# Fitting an antibody to an acetyltransferase surface

How can one binder satisfy exposed aromatic rings, charges of both signs and bare backbone groups at once? Rings favor nonpolar cover, while polar groups need partners to replace the water they lose. This site, on an acetyltransferase from Pirellulaceae, presents all three.

Target sequence: MMARQHCHMVNTTEPRAAKLRCSILKELFGSGGDSVWLEPPFRCDNGTNIYLGEKVYFNFDCVILDVCEVRIGNKVFIAPGVHIYAATHPLDAN

Starting antibody Fv: VH: EVQLLESGGGLVQPGGSLRLSCAASGFTVGDNKLSWVRQAPGKGLEWVSAIIAIWDSTYYADSVKGRFTISRDNSKNTLYLQMNSLRAEDTAVYYCAKLSGDYNYWGQGTLVTVSS VL: DIQMTQSPSSLSASVGDRVTITCRASQSISSAVNWYQQKPGKAPKLLIYAASNLQSGVPSRFSGSGSGTDFTLTISSLQPEDFATYYCQQYYSPFSLTFGQGTKVEIK

Backbone model:
Amino acid sequence: MMARQHCHMVNTTEPRAAKLRCSILKELFGSGGDSVWLEPPFRCDNGTNIYLGEKVYFNFDCVILDVCEVRIGNKVFIAPGVHIYAATHPLDAN
Amino acid sequence: EVQLLESGGGLVQPGGSLRLSCAASGFTVGDNKLSWVRQAPGKGLEWVSAIIAIWDSTYYADSVKGRFTISRDNSKNTLYLQMNSLRAEDTAVYYCAKLSGDYNYWGQGTLVTVSS
Amino acid sequence: DIQMTQSPSSLSASVGDRVTITCRASQSISSAVNWYQQKPGKAPKLLIYAASNLQSGVPSRFSGSGSGTDFTLTISSLQPEDFATYYCQQYYSPFSLTFGQGTKVEIK
């Protein structure tokens, strides 16, 4: 519920209000929201299971279903329309 | 209301230097992503440089890398383009621009002429 | 850099004609394409963002389509004010924002 509200606020923020968007993302993400650049729209389940390194860039239409933890490193560029589904690990057959 | 106002263009000899300014109003330069785009006379648009100001991260087209430097002064809410080692092919109208998907603002442009 | 190859470079058309301009990216860029109109002595004006979304205040005769590598700008019925140069521009890479070469639309 809280993540839905934060995503709604991010997605309705005026494009020029990047500082406001950043402040919302700081509250949404488990970490790294203070240095993220994100182009709306964006959606996630919890937000608090998303841990970002420094200077992560999200292009538009990204979705992260963070039922489990999602960790993204430093300076990662995330292309438009990327969906990350972190529900459970499959058993590794490597 | 967002406005971008370029200045500092002019005539300069090859090998010379020039600094362009872009005064911004209606938003904070230090919180935004901004670009320089140029257009040679009778030619198309060419992206030159960008800054993601909250990261203090700068990016350059290969054609200007090592010669041009993008910067800003947050206290003046102004973006700069320092152009060194100018060449005839740098002759263009230079635009300051805020380029987001659905949110686009351009200045009026400032003419730089590099000629002997 | 992602190259944007625009065609044709110019075309002549009459008022009322349907005009189609294409743009091809050197790699898949999803829908991260803008289309601009530019008139002489003016800065570019955004028409279409995200390949197919009409910018506010732009007449509905303009439309965009495509995803991946091939993108199209269409003017369904050309008006006198539409004689201009048109550019595609990718923003898939936030570090390099490349433009197509432009398409000049002229009166026949």
């Amino acid at each position: 519920m809280m993540a839905r509200q934060h995503c709604h606020m991010v997605n309705t923020t005026e494009p020029r209000a990047a500082k406001l968007r950043c402040s919302i993302l700081k509250e949404l993400f488990g970490s790294g929201g203070d240095s993220v650049w994100l182009e709306p729209p964006f959606r996630c389940d919890n937000g608090t299971n998303i841990y970002l390194g420094e200077k992560v860039y999200f292009n538009f239409d990204c979705v992260i279903l963070d039922v489990c933890e999602v960790r993204i490193g430093n300076k990662v560029f995330i292309a438009p329309g990327v969906h990350i589904y972190a529900a459970t690990h499959p058993l590794d057959a490597n | 209301e967002v406005q971008l106002l370029e200045s500092g263009g002019g005539l300069v000899q090859p090998g010379g230097s020039l600094r362009l300014s872009c005064a911004a109003s209606g938003f904070t330069v230090g919180d935004n992503k901004l670009s320089w785009v140029r257009q040679a006379p009778g030619k198309g648009l060419e992206w030159v440089s960008a800054i993601i100001a909250i990261w203090d991260s700068t990016y350059y087209a290969d054609s200007v890398k090592g010669r041009f430097t993008i910067s800003r002064d947050n206290s003046k809410n102004t973006l700069y383009l320092q152009m060194n080692s100018l060449r005839a092919e740098d002759t263009a109208v230079y635009y300051c621009a805020k380029l987001s998907g659905d949110y686009n603002y351009w200045g009026q442009g400032t003419l730089v002429t590099v000629s002997s | 850099d992602i190259q944007m190859t625009q065609s044709p470079s110019s075309l002549s058309a009459s008022v009322g004609d349907r005009v189609t301009i294409t743009c091809r990216a050197s790699q898949s860029i999803s829908s991260a394409v803008n289309w601009y109109q530019q008139k002489p002595g003016k800065a570019p004006k955004l028409l279409i963002y995200a390949a197919s979304n009409l910018q506010s205040g732009v007449p509905s005769r303009f439309s965009g389509s495509g995803s991946g590598t091939d993108f199209t700008l269409t003017i369904s019925s050309l008006q006198p004010e539409d004689f201009a140069t048109y550019y595609c521009q990718q923003y898939y890479s936030p570090f390099s924002l490349t433009f197509g070469q432009g398409t000049k639309v002229e009166i026949k």

Every structure and every effect on binding here is computed by a model, not measured. Numbering runs sequentially along each chain, and residues without a heavy-chain or light-chain label are the target's. Each step changes the template, the best design so far.

## Step 1: heavy-chain I52W

Q: Heavy-chain Ile52, in CDR-H2, rests against target Tyr57. Would you keep the I52W variant or drop it?

A: Drop it; predicted binding suffers badly. The model finds no reliable pose, perhaps because the indole is too bulky here.

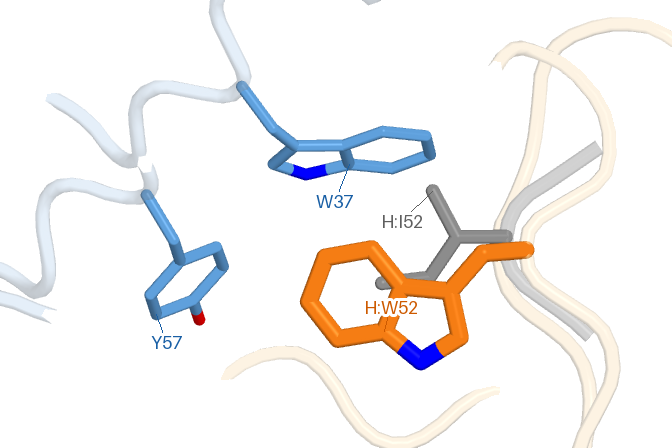
Heavy-chain I52W beside target Trp37 and Tyr57, with the old side chain gray, the new one orange and target residues blue. The close-ups each come from a single predicted structure, whose polar contacts are dashed; only those that persist from model to model count as bonds in the text.

## Step 2: heavy-chain I52F + S57T + light-chain Y92F

Q: Heavy-chain Ile52 contacts Tyr57, and heavy-chain Ser57 grazes Lys55. Light-chain Tyr92 lies against Ala79 and Pro80, its backbone hydrogen-bonding to Asn59. Does this trio improve predicted affinity?

A: No, it is poorer, and the pose is uncertain. Another ring at heavy-chain position 52 is a suspect, though the other changes may contribute.

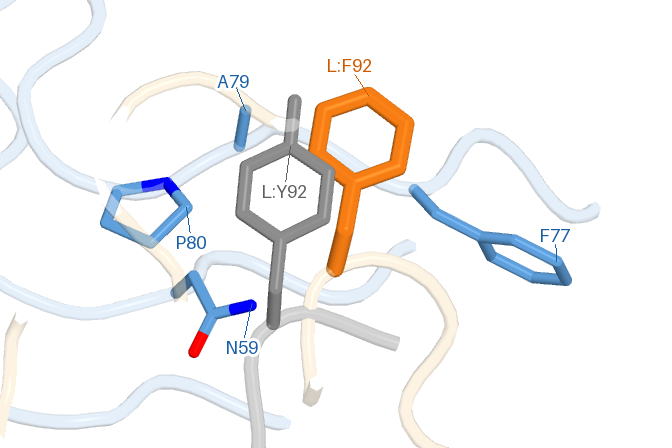
Light-chain Y92F with target Asn59, Phe77, Ala79 and Pro80.

## Step 3: heavy-chain G26S

Q: Heavy-chain Gly26, in CDR-H1, only brushes Arg16. Does modelled binding get worse or better with serine?

A: Most likely neither, so the template stands. Heavy-chain Phe27 gains contact with Arg16, but backbone hydrogen bonds to Lys55 and Asn59 disappear, possibly offsetting it.

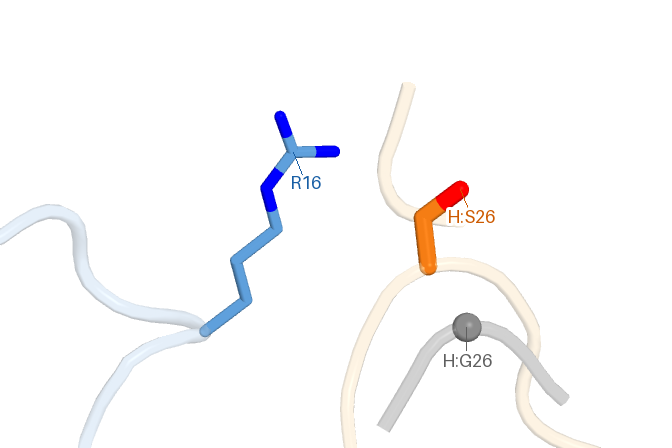
Heavy-chain G26S near target Arg16.

## Step 4: heavy-chain W55Q

Q: Heavy-chain Trp55 covers Trp37, Lys55, Val56 and Tyr57, and hydrogen-bonds to Ser35 and Lys55. Hypothetically, would glutamine make binding worse or better?

A: Better, the model predicts, and this becomes the template. Glutamine hydrogen-bonds to the backbone of Ser35, Lys55 and Val56, suggesting that this edge prefers an amide to a large ring. Heavy-chain Ile52 now reaches Trp37, and heavy-chain Ile54 meets Cys22.

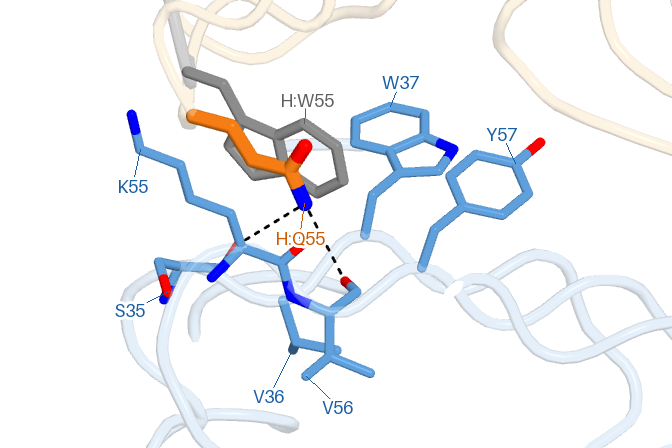
Heavy-chain W55Q among target Ser35, Trp37, Lys55, Val56 and Tyr57.

## Step 5: heavy-chain G101V + Y103A

Q: In CDR-H3, heavy-chain Gly101 skims Glu39 and heavy-chain Tyr103 leans on Pro15. Would you keep this pair of changes or drop it?

A: Keep it as the template; predicted binding improves. Valine contacts Phe60 and its backbone hydrogen-bonds to Glu39, while alanine still reaches Pro15. Covering Phe60 plausibly helps, but neither change is tested alone.

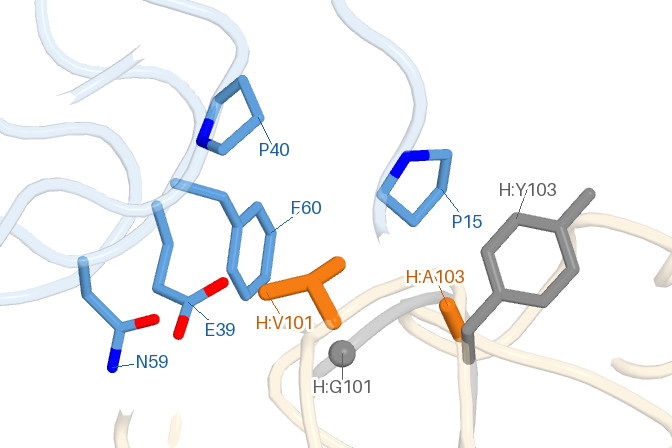
Heavy-chain G101V + Y103A with target Pro15, Glu39 and Phe60.

## Step 6: heavy-chain I54D + light-chain S31R + P94W

Q: Heavy-chain Ile54 contacts Cys22, light-chain Ser31 grazes Phe60, and light-chain Pro94 sits against Tyr57 and Phe77. Does this variant have better predicted affinity than the template?

A: No, far poorer, with no dependable pose. Charge beside Cys22 or crowding at Tyr57 and Phe77 could be responsible; the three effects cannot be separated.

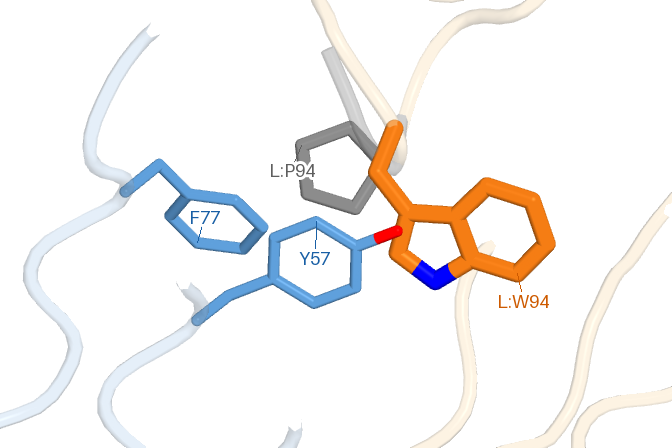
Light-chain P94W beside target Tyr57 and Phe77.

## Step 7: heavy-chain T28Y

Q: Heavy-chain Thr28, in CDR-H1, has no lasting target contact. Is binding expected to get worse or better with tyrosine?

A: Most likely neither, and the template stays. The ring finds no steady partner either, although heavy-chain Asp31 picks up Ala18.

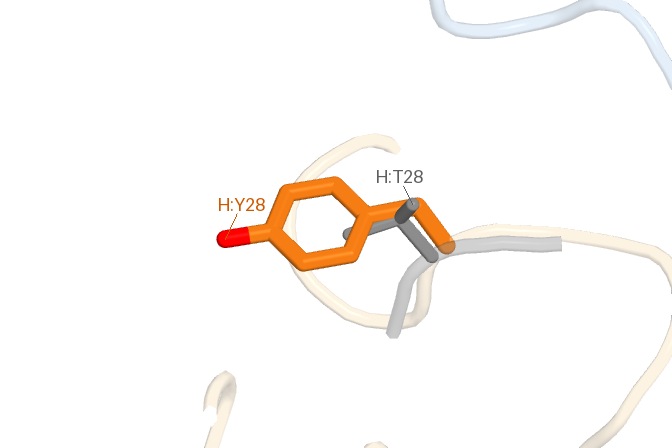
Heavy-chain T28Y, with no target residue close enough to draw.

## Step 8: heavy-chain I52Y

Q: Heavy-chain Ile52 now nestles against both Trp37 and Tyr57. Would tyrosine make modelled binding worse or better?

A: Much worse, and the pose becomes unreliable. Every aromatic tried here has fared poorly, which suggests that the space suits a compact aliphatic side chain.

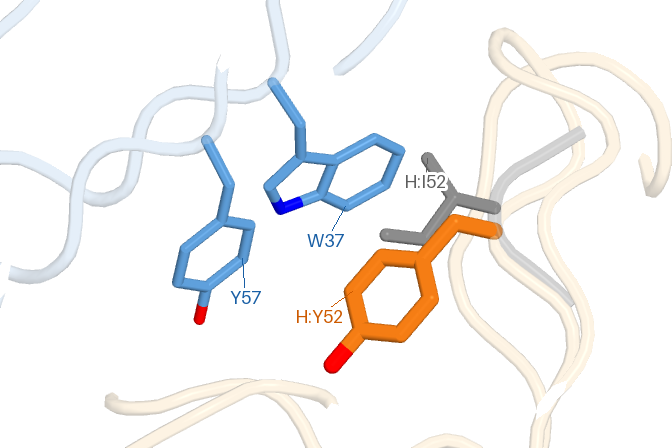
Heavy-chain I52Y beside target Trp37 and Tyr57.

## Step 9: heavy-chain Y105F

Q: Heavy-chain Tyr105, at the end of CDR-H3, brushes Arg16. Would you keep the Y105F variant or drop it?

A: Either way; predicted binding hardly shifts, so the template remains. Phenylalanine makes no steady contact, and the hydroxyl apparently contributes little.

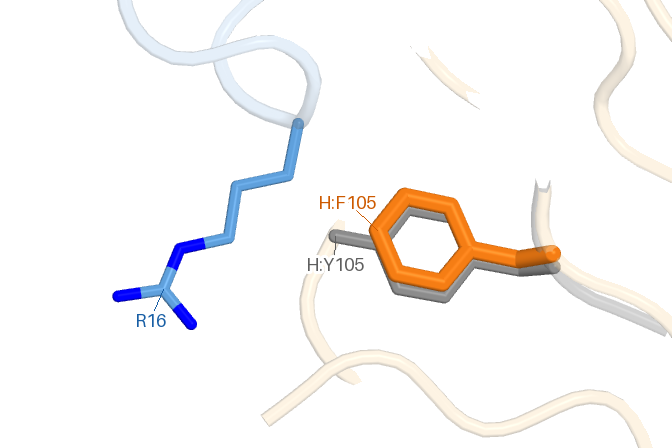
Heavy-chain Y105F near target Arg16.

## Step 10: heavy-chain S100F + Y105Q + light-chain P94I

Q: Heavy-chain Ser100 and Tyr105 lightly touch Glu39 and Arg16, respectively, while light-chain Pro94 contacts Tyr57 and Phe77. Do these changes raise predicted affinity?

A: No, it is far poorer. Phenylalanine reaches Trp37, glutamine finds no partner, and isoleucine keeps only Phe77. Light-chain Ser30 loses Pro80, and light-chain Tyr92 loses its bond to Asn59. Proline may hold CDR-L3 in shape, though its replacement is never tested alone.

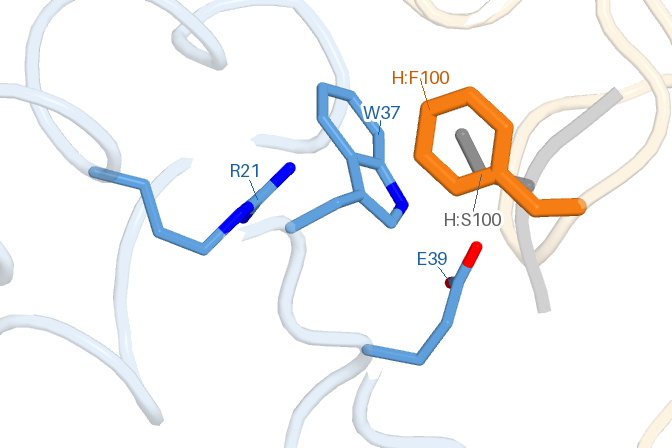
Heavy-chain S100F with target Arg21, Trp37 and Glu39.

## Step 11: heavy-chain S100R + light-chain F95V

Q: Heavy-chain Ser100 skims Glu39, and light-chain Phe95 rests on Phe77. Does computed binding get worse or better with this pair?

A: Worse, most likely. Arginine forms a salt bridge with Glu39 and hydrogen-bonds to the Pro15 backbone, but sits near positively charged Arg21. Valine still meets Phe77, yet light-chain Ser30 and Ala32 lose Pro80 and Phe60. Repulsion and lost packing may outweigh the new bonds.

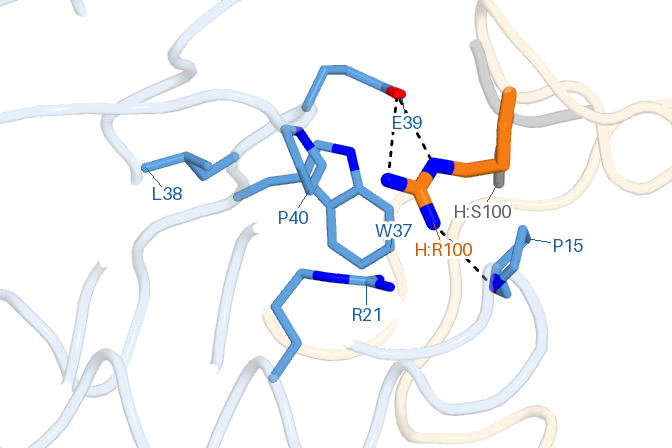
Heavy-chain S100R with target Pro15, Arg21 and Glu39.

## Step 12: heavy-chain D31V + N32D

Q: In CDR-H1, heavy-chain Asp31 lies against Lys19, and heavy-chain Asn32 grazes Ala18 and Trp37. Hypothetically, would this pair make binding worse or better?

A: Better, by prediction, giving a new template. Both positions keep their partners, while heavy-chain Thr28 gains Lys19 and heavy-chain Lys98 gains Arg16. The loop may settle more closely against the helix, but the contacts do not reveal which change matters.

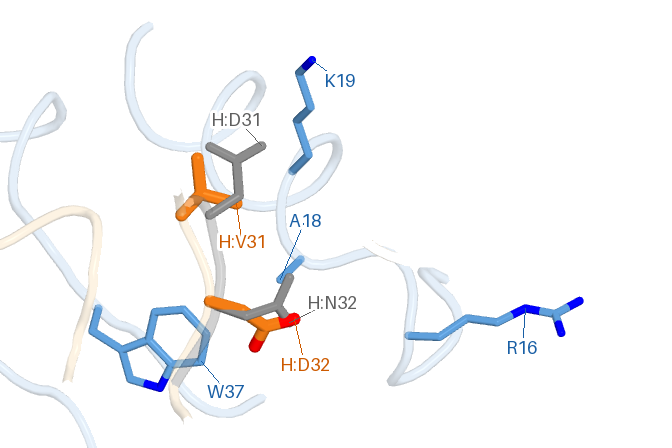
Heavy-chain D31V + N32D with target Arg16, Ala18, Lys19 and Trp37.

## Step 13: heavy-chain Y59K + light-chain Y91E

Q: Heavy-chain Tyr59 brushes Phe77. Light-chain Tyr91 contacts Phe60, and its backbone hydrogen-bonds to Asn59. Would you keep this variant or drop it?

A: Either way; predicted binding is about equal, and the template stands. Lysine has no steady contact. Glutamate preserves the backbone bond but loses Phe60 and approaches negatively charged Glu39. The contacts do not explain why this costs so little.

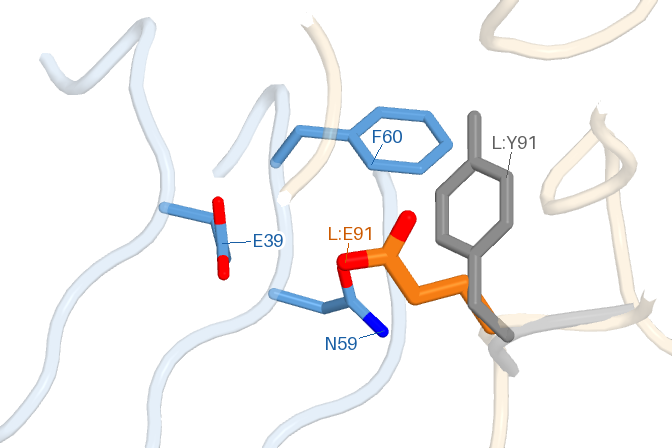
Light-chain Y91E with target Glu39, Asn59 and Phe60.

## Step 14: heavy-chain D32M + K33N + K98D

Q: Heavy-chain Asp32 grazes Ala18 and Trp37. Heavy-chain Lys33 lies on Trp37, forms a salt bridge with Glu39 and hydrogen-bonds to Tyr57. Heavy-chain Lys98 contacts Arg16 and bonds to the Pro15 backbone. Does replacing all three improve predicted affinity?

A: No, it falls sharply. Methionine adds nothing, asparagine keeps only Trp37, aspartate loses steady contact, and heavy-chain Thr28 leaves Lys19. Losing the lysines' polar bonds is the likely cause, though neither is isolated.

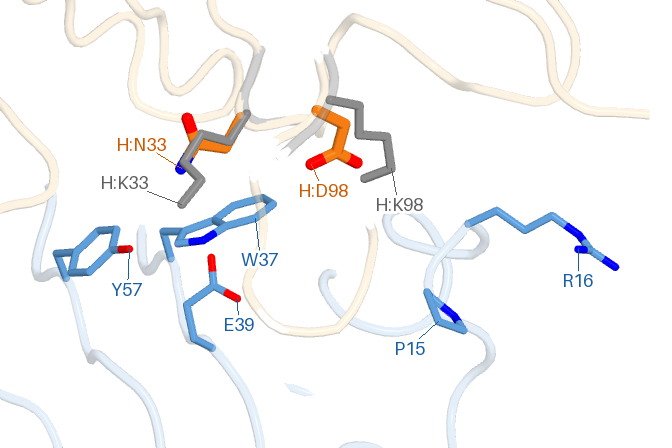
Heavy-chain K33N + K98D with target Pro15, Arg16, Trp37, Glu39 and Tyr57.

## Step 15: heavy-chain G26S + Y105W + light-chain S31R

Q: Heavy-chain Gly26 and Tyr105 both skim Arg16, and light-chain Ser31 skims Phe60. Does modelled binding get worse or better with this trio?

A: Better, most likely, and it becomes the template. Tryptophan covers Pro15 and Arg16, while arginine lies on Phe60 and forms a salt bridge with Asp61. Heavy-chain Gln3 and Phe27 engage Arg16 as heavy-chain Val2 and Lys98 release it. Serine still only grazes Arg16 and was neutral alone, so the larger side chains probably matter more.

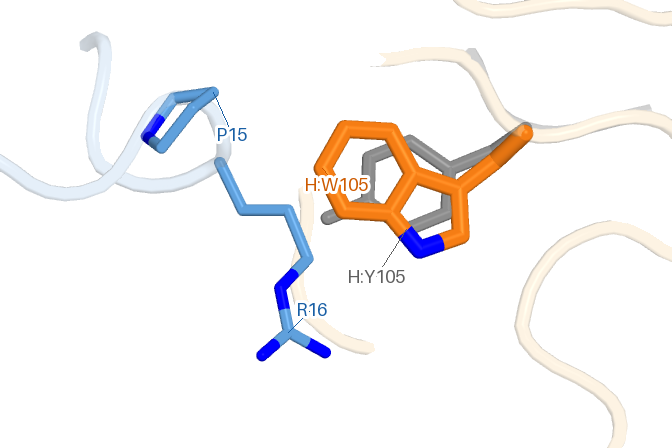
Heavy-chain Y105W with target Pro15 and Arg16.

## Step 16: heavy-chain Q55W + D102L + light-chain Y91F

Q: Heavy-chain Gln55 bonds to the backbone of Ser35, Lys55 and Val56, and heavy-chain Asp102 brushes Pro15. Light-chain Tyr91 engages Asn59 and Phe60. Would these changes make predicted binding worse or better?

A: Worse, so they are dropped. Leucine reaches Phe60, phenylalanine adds Pro80, and tryptophan spreads over Trp37, Tyr57 and Phe77. However, the Val56 hydrogen bond disappears, and heavy-chain Ile52 loses both aromatic partners. Step 4 points to the tryptophan as the likely cause.

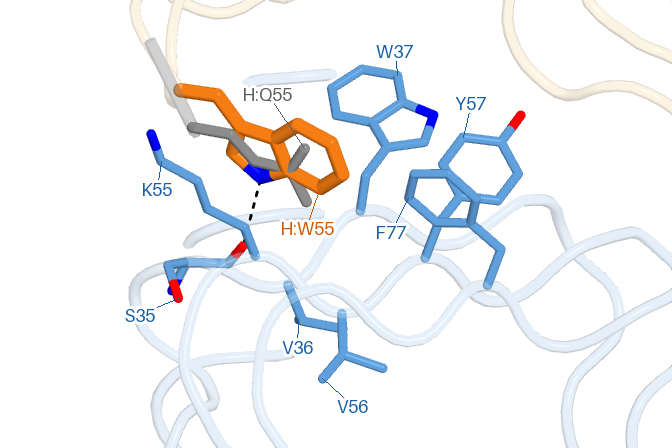
Heavy-chain Q55W among target Ser35, Trp37, Lys55, Val56, Tyr57 and Phe77.

## What this target wants

The best design carries heavy-chain G26S + D31V + N32D + W55Q + G101V + Y103A + Y105W and light-chain S31R. It is predicted to bind far better than the start, with a confidently modelled interface.

Final sequence: VH: EVQLLESGGGLVQPGGSLRLSCAASSFTVGVDKLSWVRQAPGKGLEWVSAIIAIQDSTYYADSVKGRFTISRDNSKNTLYLQMNSLRAEDTAVYYCAKLSVDANWWGQGTLVTVSS VL: DIQMTQSPSSLSASVGDRVTITCRASQSISRAVNWYQQKPGKAPKLLIYAASNLQSGVPSRFSGSGSGTDFTLTISSLQPEDFATYYCQQYYSPFSLTFGQGTKVEIK

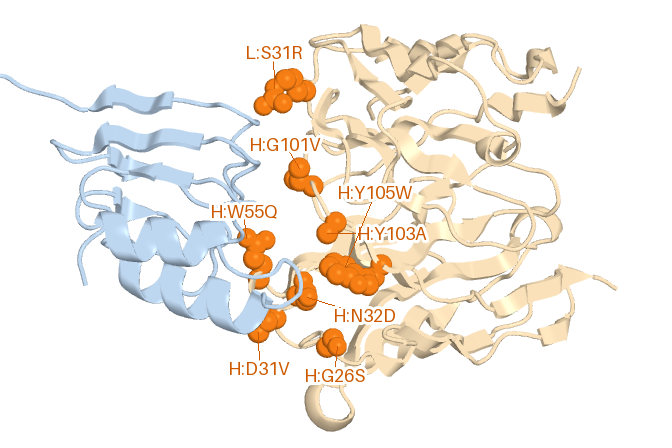
The whole final complex, target pale blue and binder pale orange, with side chains that differ from the start as orange spheres.

The clearest predictions favor a compact aliphatic residue at heavy-chain 52, against Trp37 and Tyr57, and an amide at heavy-chain 55 for the exposed backbone of Ser35, Lys55 and Val56.

Grouped changes give more tentative support to lysine at heavy-chain 33 for Glu39 and Tyr57, and arginine at light-chain 31 for Phe60 and Asp61. They also favor valines at heavy-chain 31 and 101, against the helix and Phe60 respectively, and tryptophan at heavy-chain 105 over Pro15 and Arg16. In the light chain, positions 91 and 92 offer backbone bonds to Asn59, while proline 94 and phenylalanine 95 cover Phe77.

The predictions argue against rings at heavy-chain 52 and tryptophan at heavy-chain 55 and, less firmly, against bulk at heavy-chain 100 or replacing light-chain Pro94. New contacts often fail to pay when established ones are lost.